# A minibinder against a YcfA family protein

The target is a YcfA family protein from Actinomycetota.

Target sequence: MGTKTSFPALKPAQLMAVLQREPLAYEIVRQRGSHRRLRSRNGHPDIGFSFHGGITLPPGLVRKVLVGDVGLSEDVARSLL

Starting binder: EEEEEESDVDWFFWILSDAISTARSVENEEDLDYVLKIAKLDAKEFLDDFDKDELEKFYKFVDEEYKNFKGMRGLVRDELLRIIEEKIKKQ

The predicted pose of the binder on its target:
């Protein structure tokens, strides 16, 4: 049984890098203003990402993106960070 | 064929749905602060592109879909409603 675990806060560029590299391999397929639609080359669902470079995502939002939007288990999501 | 041209209205419904869904993730003031800031920026970037009829549809969507949000989650919903209403009144 593992101890308590948490997600880190990330800058938007850091989270985009996680999304864009393997195994998630997201690419920006539409952008209007600061909002991006991302599509995975590896079959993960399309997701949205609001990129505002000066605004750090708190841990709960990092979790929401990776677990909620992408659909990863918490363990897999953490392994990518 | 793979490049689907989604209407600006449909795309903004998606943004609103994402913002409201994200509100469910708010557990503390740092989360709330972030979500409110992003929602305000995104809404302001896009709402000038829509006419009054479209804005009223967005308002009803937010108001009806998530009317049971309480606490911090309700604050996000309420702020989106205020921003949309302000734009409607400027029409």
């Amino acid at each position: 049984m593992g101890t308590k675990t948490s997600f880190p806060a990330l800058k938007p560029a850091q989270l985009m890098a996680v999304l864009q590299r393997e195994p998630l391999a997201y690419e920006i397929v539409r952008q209007r203003g600061s909002h991006r639609r991302l599509r995975s080359r590896n079959g993960h669902p399309d997701i949205g990402f609001s990129f505002h470079g000066g605004i750090t995502l708190p841990p709960g939002l990092v979790r929401k993106v990776l677990v909620g939007d992408v659909g990863l288990s918490e363990d897999v999501a953490r392994s990518l960070l | 064929e793979e490049e689907e041209e989604e209407s600006d209205v449909d795309w903004f419904f998606w943004i609103l749905s994402d913002a409201i869904s994200t509100a469910r993730s708010v557990e503390n003031e740092e989360d709330l602060d972030y979500v409110l800031k992003i929602a305000k920026l995104d809404a302001k970037e896009f709402l000038d592109d829509f006419d009054k009829d479209e804005l009223e549809k967005f308002y009803k969507f937010v108001d009806e879909e998530y009317k049971n949000f309480k606490g911090m989650r309700g604050l996000v919903r309420d702020e989106l409603l205020r921003i949309i209403e302000e734009k409607i009144k400027k029409q």

All structures and outcomes described here are computed, and none has been measured in an experiment.

## The second helix and the target's loops and strands

The first candidate combines S21A, L41S and E45D. The binder's S21 grazes target K64, L41 rests against target H52, and E45 hydrogen-bonds to target S34, including its backbone. The modelled interface deteriorates. A21 remains marginal, while S41 and D45 hardly reach the target and the S34 bonds disappear. Shortened side chains are a plausible cause, though their shares cannot be separated.

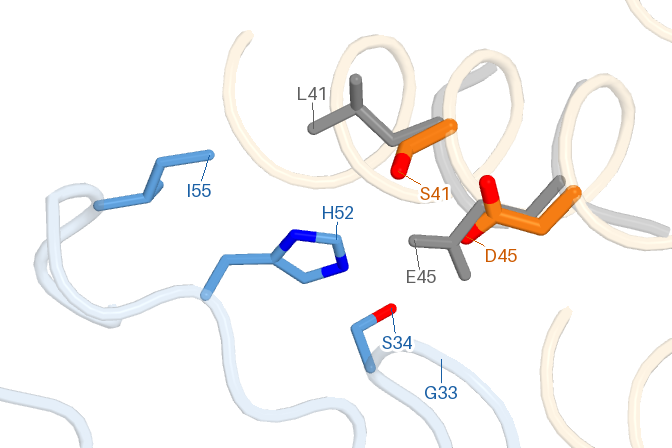
E45D and L41S near target G33, S34, H52 and I55, with old side chains in gray, new ones in orange and target residues in blue. These views use one predicted model apiece and draw its polar contacts as dashes; the description keeps to bonds found in a majority of the models.

W14R, on the binder's first helix, replaces a tryptophan lying over target strand residues R37, I47 and G48. The prediction is essentially unchanged, and the starting design remains the incumbent. The arginine gives up that packing and brings a positive charge close to R37. The contacts do not explain why this costs so little.

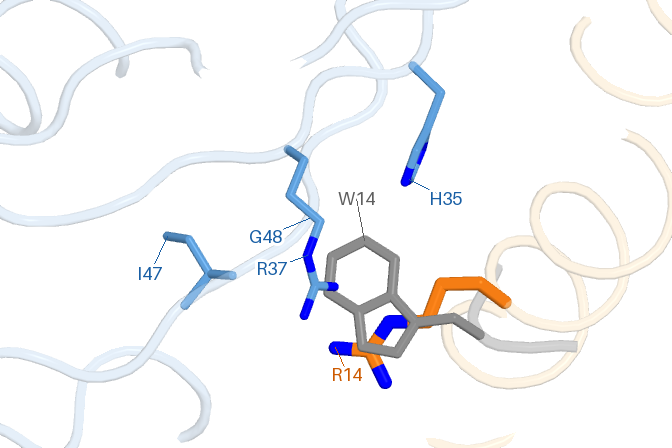
W14R beside target H35, R37, I47 and G48.

D31F, L41V and F46M alter the binder's second helix where it meets target L61, H52 and the R32/H35 pair, respectively. The result is a large predicted loss. The complex can no longer be modelled reliably, so there are no new contacts to interpret and no single replacement to blame.

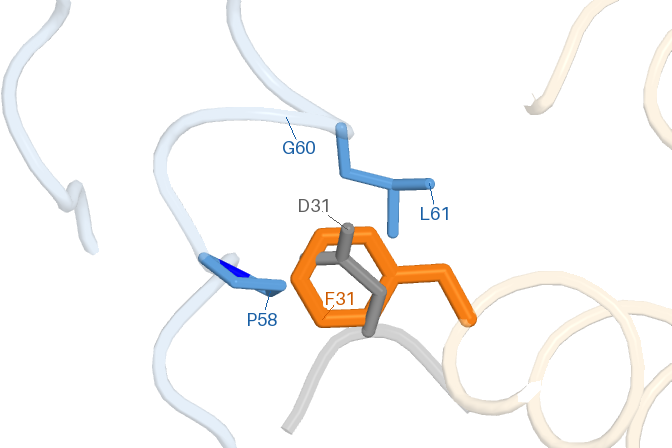
D31F near target P58, G60 and L61.

I38Y puts an aromatic ring in place of an isoleucine nestled against target loop residues H52 and I55. This candidate scores far below the incumbent. The tyrosine keeps both partners, and binder D42 even gains a hydrogen bond to target H35. The ring may be too bulky here, although the contacts alone do not show it.

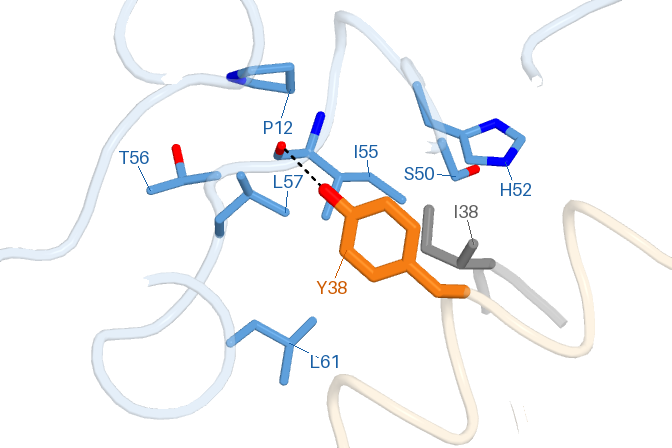
I38Y among target residues including S50, H52, I55 and L57.

Next come D18E, L41F and D42L. The binder's D18 forms a salt bridge with target K64 near the like-charged D69, L41 touches target H52, and D42 hydrogen-bonds to target S50 and H52. Together the replacements are predicted to impair binding severely. E18 loses the bridge but stays near D69, F41 still meets H52, and L42 leans on target H35. Leucine cannot make the aspartate's hydrogen bonds, which probably contributes to the loss.

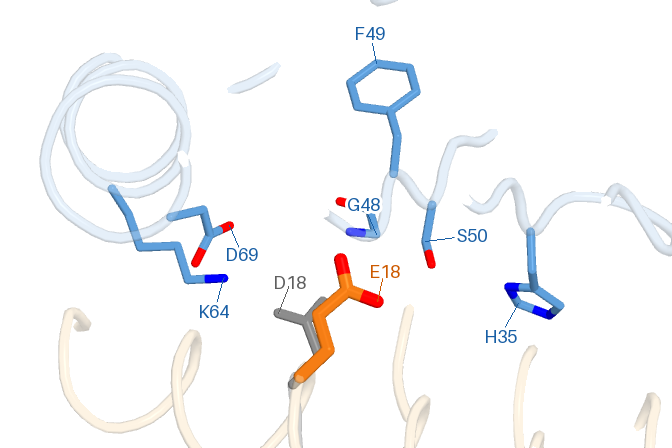
D18E with target H35, G48, K64 and D69.

## The first helix and the target's basic strands

W11F shrinks a binder ring that sits among target R30, R32, H35 and R37. The modelled interface improves, and this candidate becomes the incumbent. Phenylalanine retains the arginines, whose flat charged groups and long stems suit an aromatic neighbour, and trades H35 for Q31. Binder D18 now hydrogen-bonds to H35, suggesting that the smaller ring leaves the histidine better placed for a polar partner.

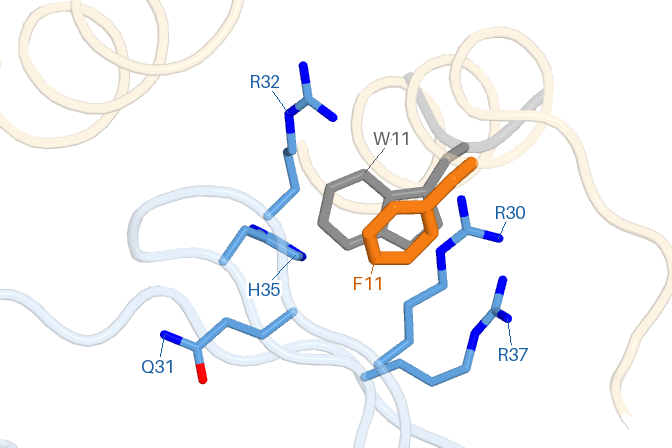
W11F against target R30, Q31, R32, H35 and R37.

W14S removes the binder ring that now covers target H35, R37, I47 and G48. It comes out behind in the prediction. Serine makes a hydrogen bond to R37, but the packing is gone, as is the bond from binder D18 to H35. Since arginine was tolerated earlier, side-chain size may matter more here than aromaticity.

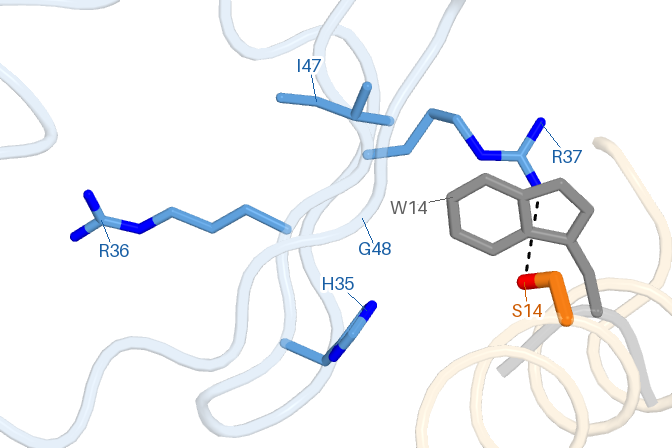
W14S near target H35, R37, I47 and G48.

## Around H52, H35 and the arginines

L41F, now on its own, enlarges the binder leucine next to target H52. There is a predicted loss. The ring reaches target I55 as well, but binder I38 loses its contact with that residue, and the hydrogen bond to target H35 passes from binder D18 to D42. The phenylalanine seems to displace a neighbour rather than fill empty space.

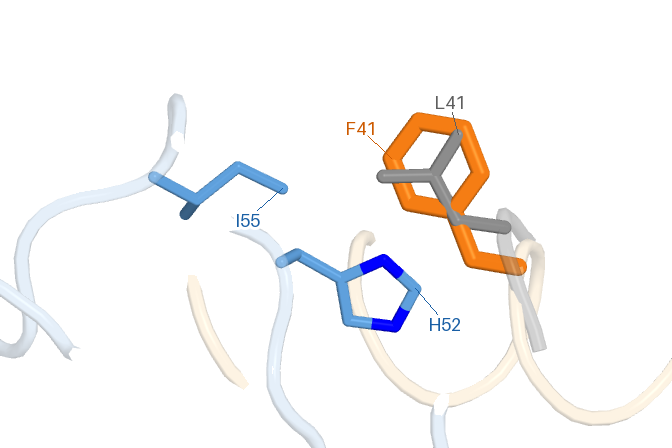
L41F beside target H52 and I55.

F11M, D18M and E45K change the binder's ring among the arginines, its aspartate bonded to target H35 and K64, and its glutamate bonded to target S34. The modelled interface deteriorates sharply. M11 keeps only target R30 and R32, while M18 and K45 make glancing contact at most. Losing aromatic packing and polar bonds together probably accounts for the size of the drop.

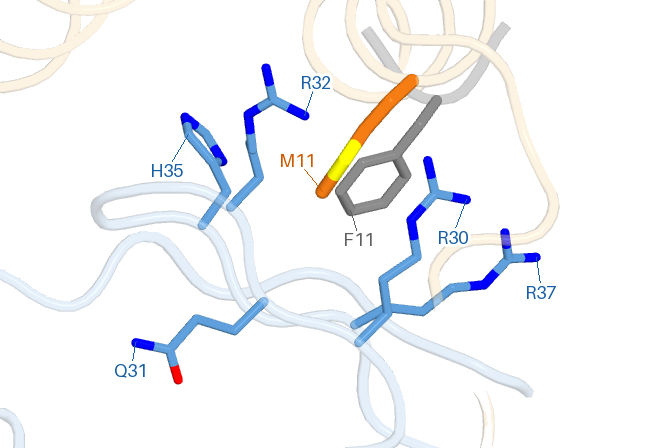
F11M with target R30, Q31, R32, H35 and R37.

D8Y replaces a binder aspartate that forms salt bridges with target R30 and R32. The candidate scores below the incumbent. Tyrosine lies against R32 but cannot balance its charge, and binder D49 also loses its bridge to that arginine. This basic patch appears to prefer an acid at position 8.

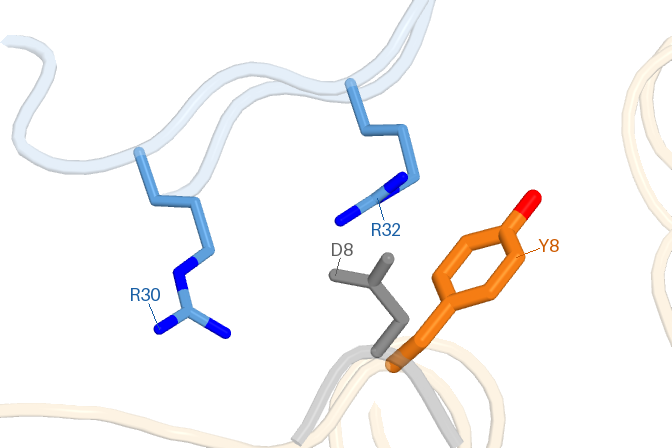
D8Y next to target R30 and R32.

## The target's helix and the loop before it

W14S returns with S25A and D31E. The binder's W14 covers the target's strands, while S25 touches target K64 and D31 touches target L61. The combination is predicted to impair binding. A25 keeps its contact, and E31 adds target P58 and a hydrogen bond to the target's G60 backbone, but S14 only brushes target H35. Binder E6 and D18 lose their bridges to target R37 and K64. W14S was unfavorable alone and may be enough to explain this.

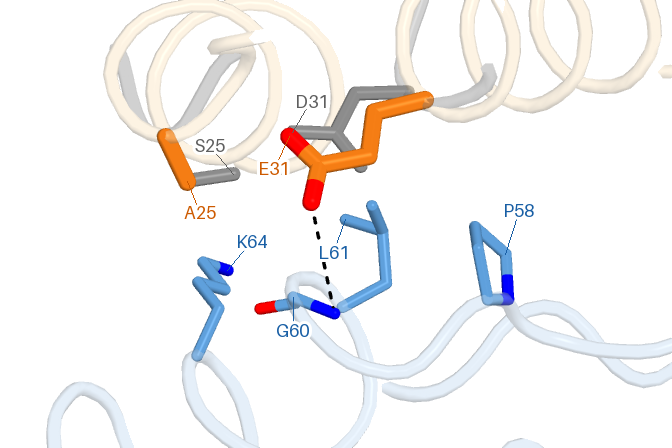
D31E and S25A near target P58, G60, L61 and K64.

Y34F removes just the hydroxyl from a binder tyrosine lying along target I55, T56, L57, P58 and L61. The predicted loss is large. Phenylalanine keeps the hydrophobic partners but loses T56, and elsewhere the bond from binder D18 to target H35 disappears. The hydroxyl may help seat the ring against the loop, but these contact changes do not fully explain so steep a fall.

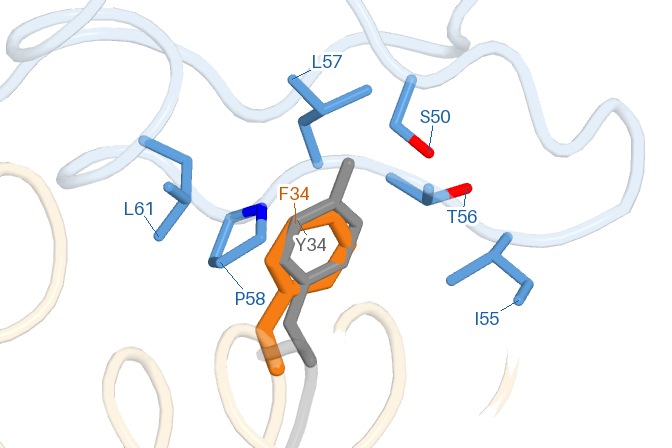
Y34F along target I55, T56, L57, P58 and L61.

## Near R32 and at the margins

F46N exchanges a binder ring touching target R32 and H35 for a small amide. It comes out ahead in the prediction and joins W11F in the incumbent. Asparagine stays against R32 and hydrogen-bonds to it. Binder F50 now reaches R32 too, D42 bonds to H35 and V35 meets target L61, although D18 loses its bridge to target K64. A compact polar residue probably suits this charged spot and lets its neighbours settle closer.

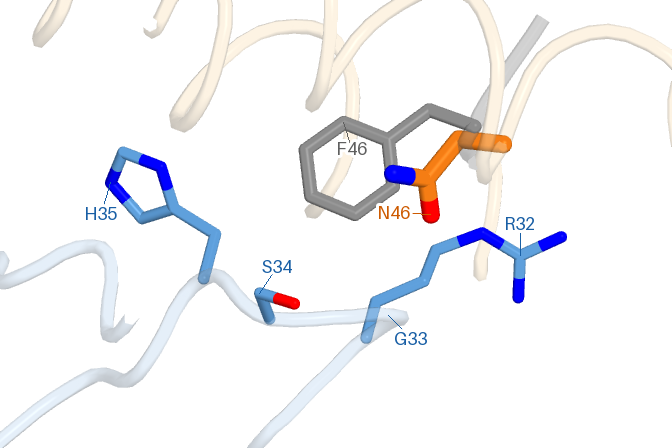
F46N with target R32, G33, S34 and H35.

S21N changes a first-helix binder serine that has no persistent partner on the target. The candidate scores about level with the incumbent and is not kept. Asparagine finds no lasting partner either, as expected for a position at the margin.

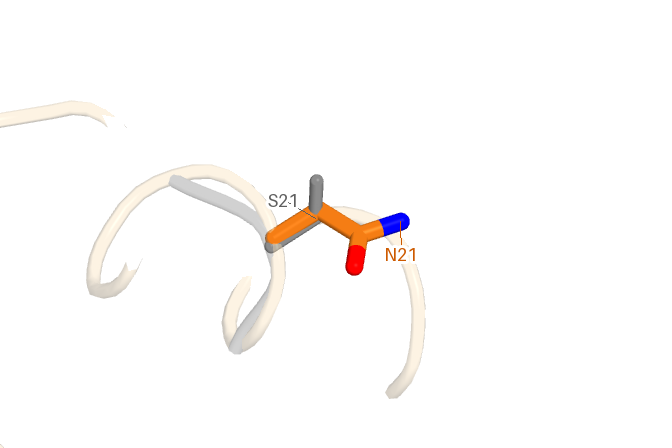
S21N, with no target residue close enough to be drawn.

E3D, N28T and D31E involve binder loop residues 3 and 28, which stand clear of the target, and an aspartate touching target G60 and L61. The modelled interface is neither better nor worse to any real degree, so the incumbent stays. The loop residues remain uninvolved and E31 keeps the same partners, suggesting that either acid can serve there.

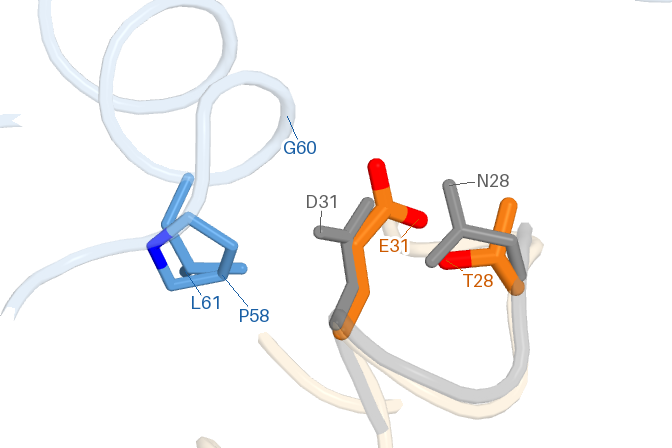
D31E and N28T, shown with target P58, G60 and L61.

## The binder's N-terminal end and the arginines

E6Q neutralizes a binder glutamate that forms salt bridges with target R30 and R37 and a backbone hydrogen bond to R30. The prediction shows a loss. Glutamine preserves the backbone bond and hydrogen-bonds to R37, but the salt bridges are gone. As the side chains are nearly the same shape, charge is the likely difference.

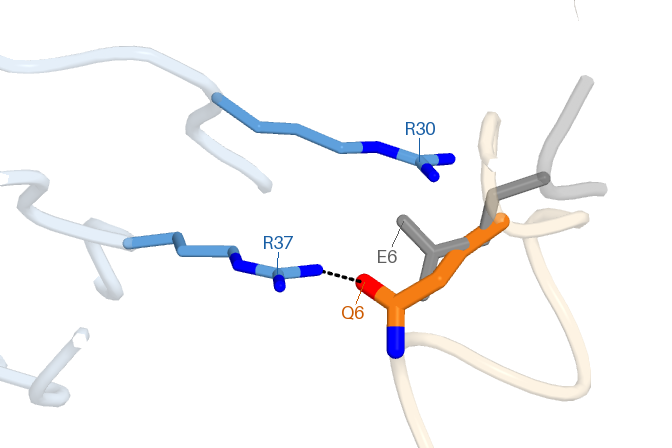
E6Q with target R30 and R37.

E6Q is then combined with D8W and E30L. The binder's E6 and D8 between them pair with target R30, R32 and R37, and its E30 touches target P58. This candidate falls far behind in the prediction. L30 keeps P58, and Q6 and W8 still contact the arginine patch, but without salt bridges. Neutralizing either acid alone was unfavorable, so losing both plausibly compounds the cost.

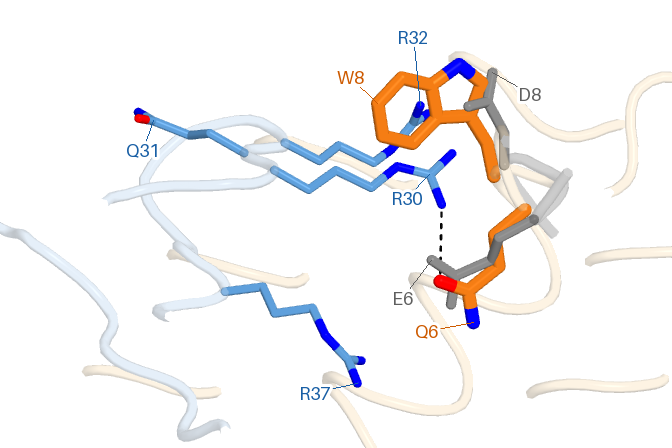
E6Q and D8W near target R30, Q31, R32 and R37.

D8E, S21N and E30R change the binder's aspartate paired with target R30 and R32, its marginal serine, and its glutamate beside target P58. There is a predicted gain, and all three replacements are kept. E8 preserves both salt bridges, N21 skims target K64 and D69, and the binder's new R30 still touches P58. S21N was neutral alone, which points toward the other two, but the contacts do not reveal which helps or why.

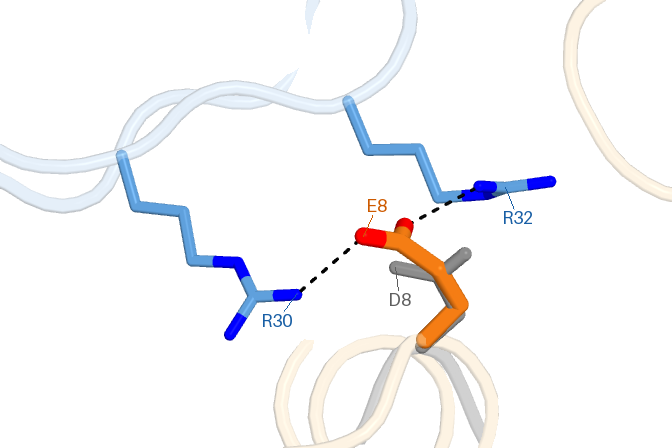
D8E with target R30 and R32.

## What the target wants from a binder

That last candidate is the best overall. It carries D8E, W11F, S21N, E30R and F46N, scores far above the starting design, and has a confidently predicted interface.

Final binder: EEEEEESEVDFFFWILSDAINTARSVENERDLDYVLKIAKLDAKENLDDFDKDELEKFYKFVDEEYKNFKGMRGLVRDELLRIIEEKIKKQ

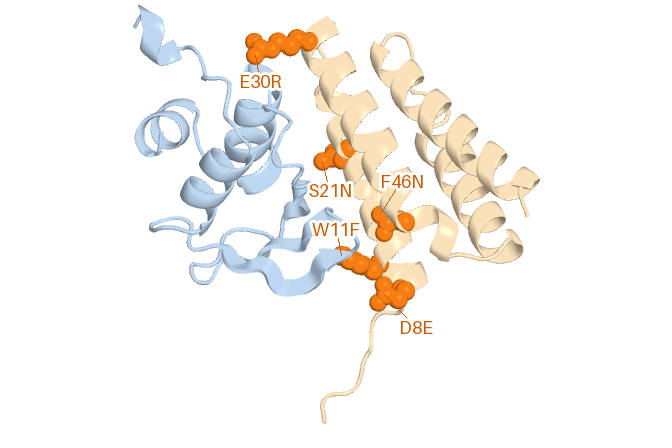
The final complex, with the target in pale blue, the binder in pale orange and side chains that differ from the start as orange spheres.

The predictions favor a binder that meets target R30, R32 and R37 with acids at positions 6 and 8, supported by D49. Among those arginines, phenylalanine is preferred to tryptophan at binder position 11, and hydrogen-bonding asparagine to phenylalanine at 46. Position 14 seems to need a large side chain over the strands.

Along the target's stretch from H52 to L61, the predictions favor tyrosine at binder position 34, hydroxyl included, with aliphatic residues at 38 and 41. Binder D18, D42 and E45 supply hydrogen bonds to target H35, S50, H52 and S34. They look worth keeping, although they were only replaced alongside other changes. Binder positions 3, 21 and 28 tolerate modest polar substitutions.

The changes to avoid, on these predictions, are neutralizing the acids that face the arginines, shrinking position 14 to serine, removing the hydroxyl at 34, and putting aromatic rings at 38 or 41.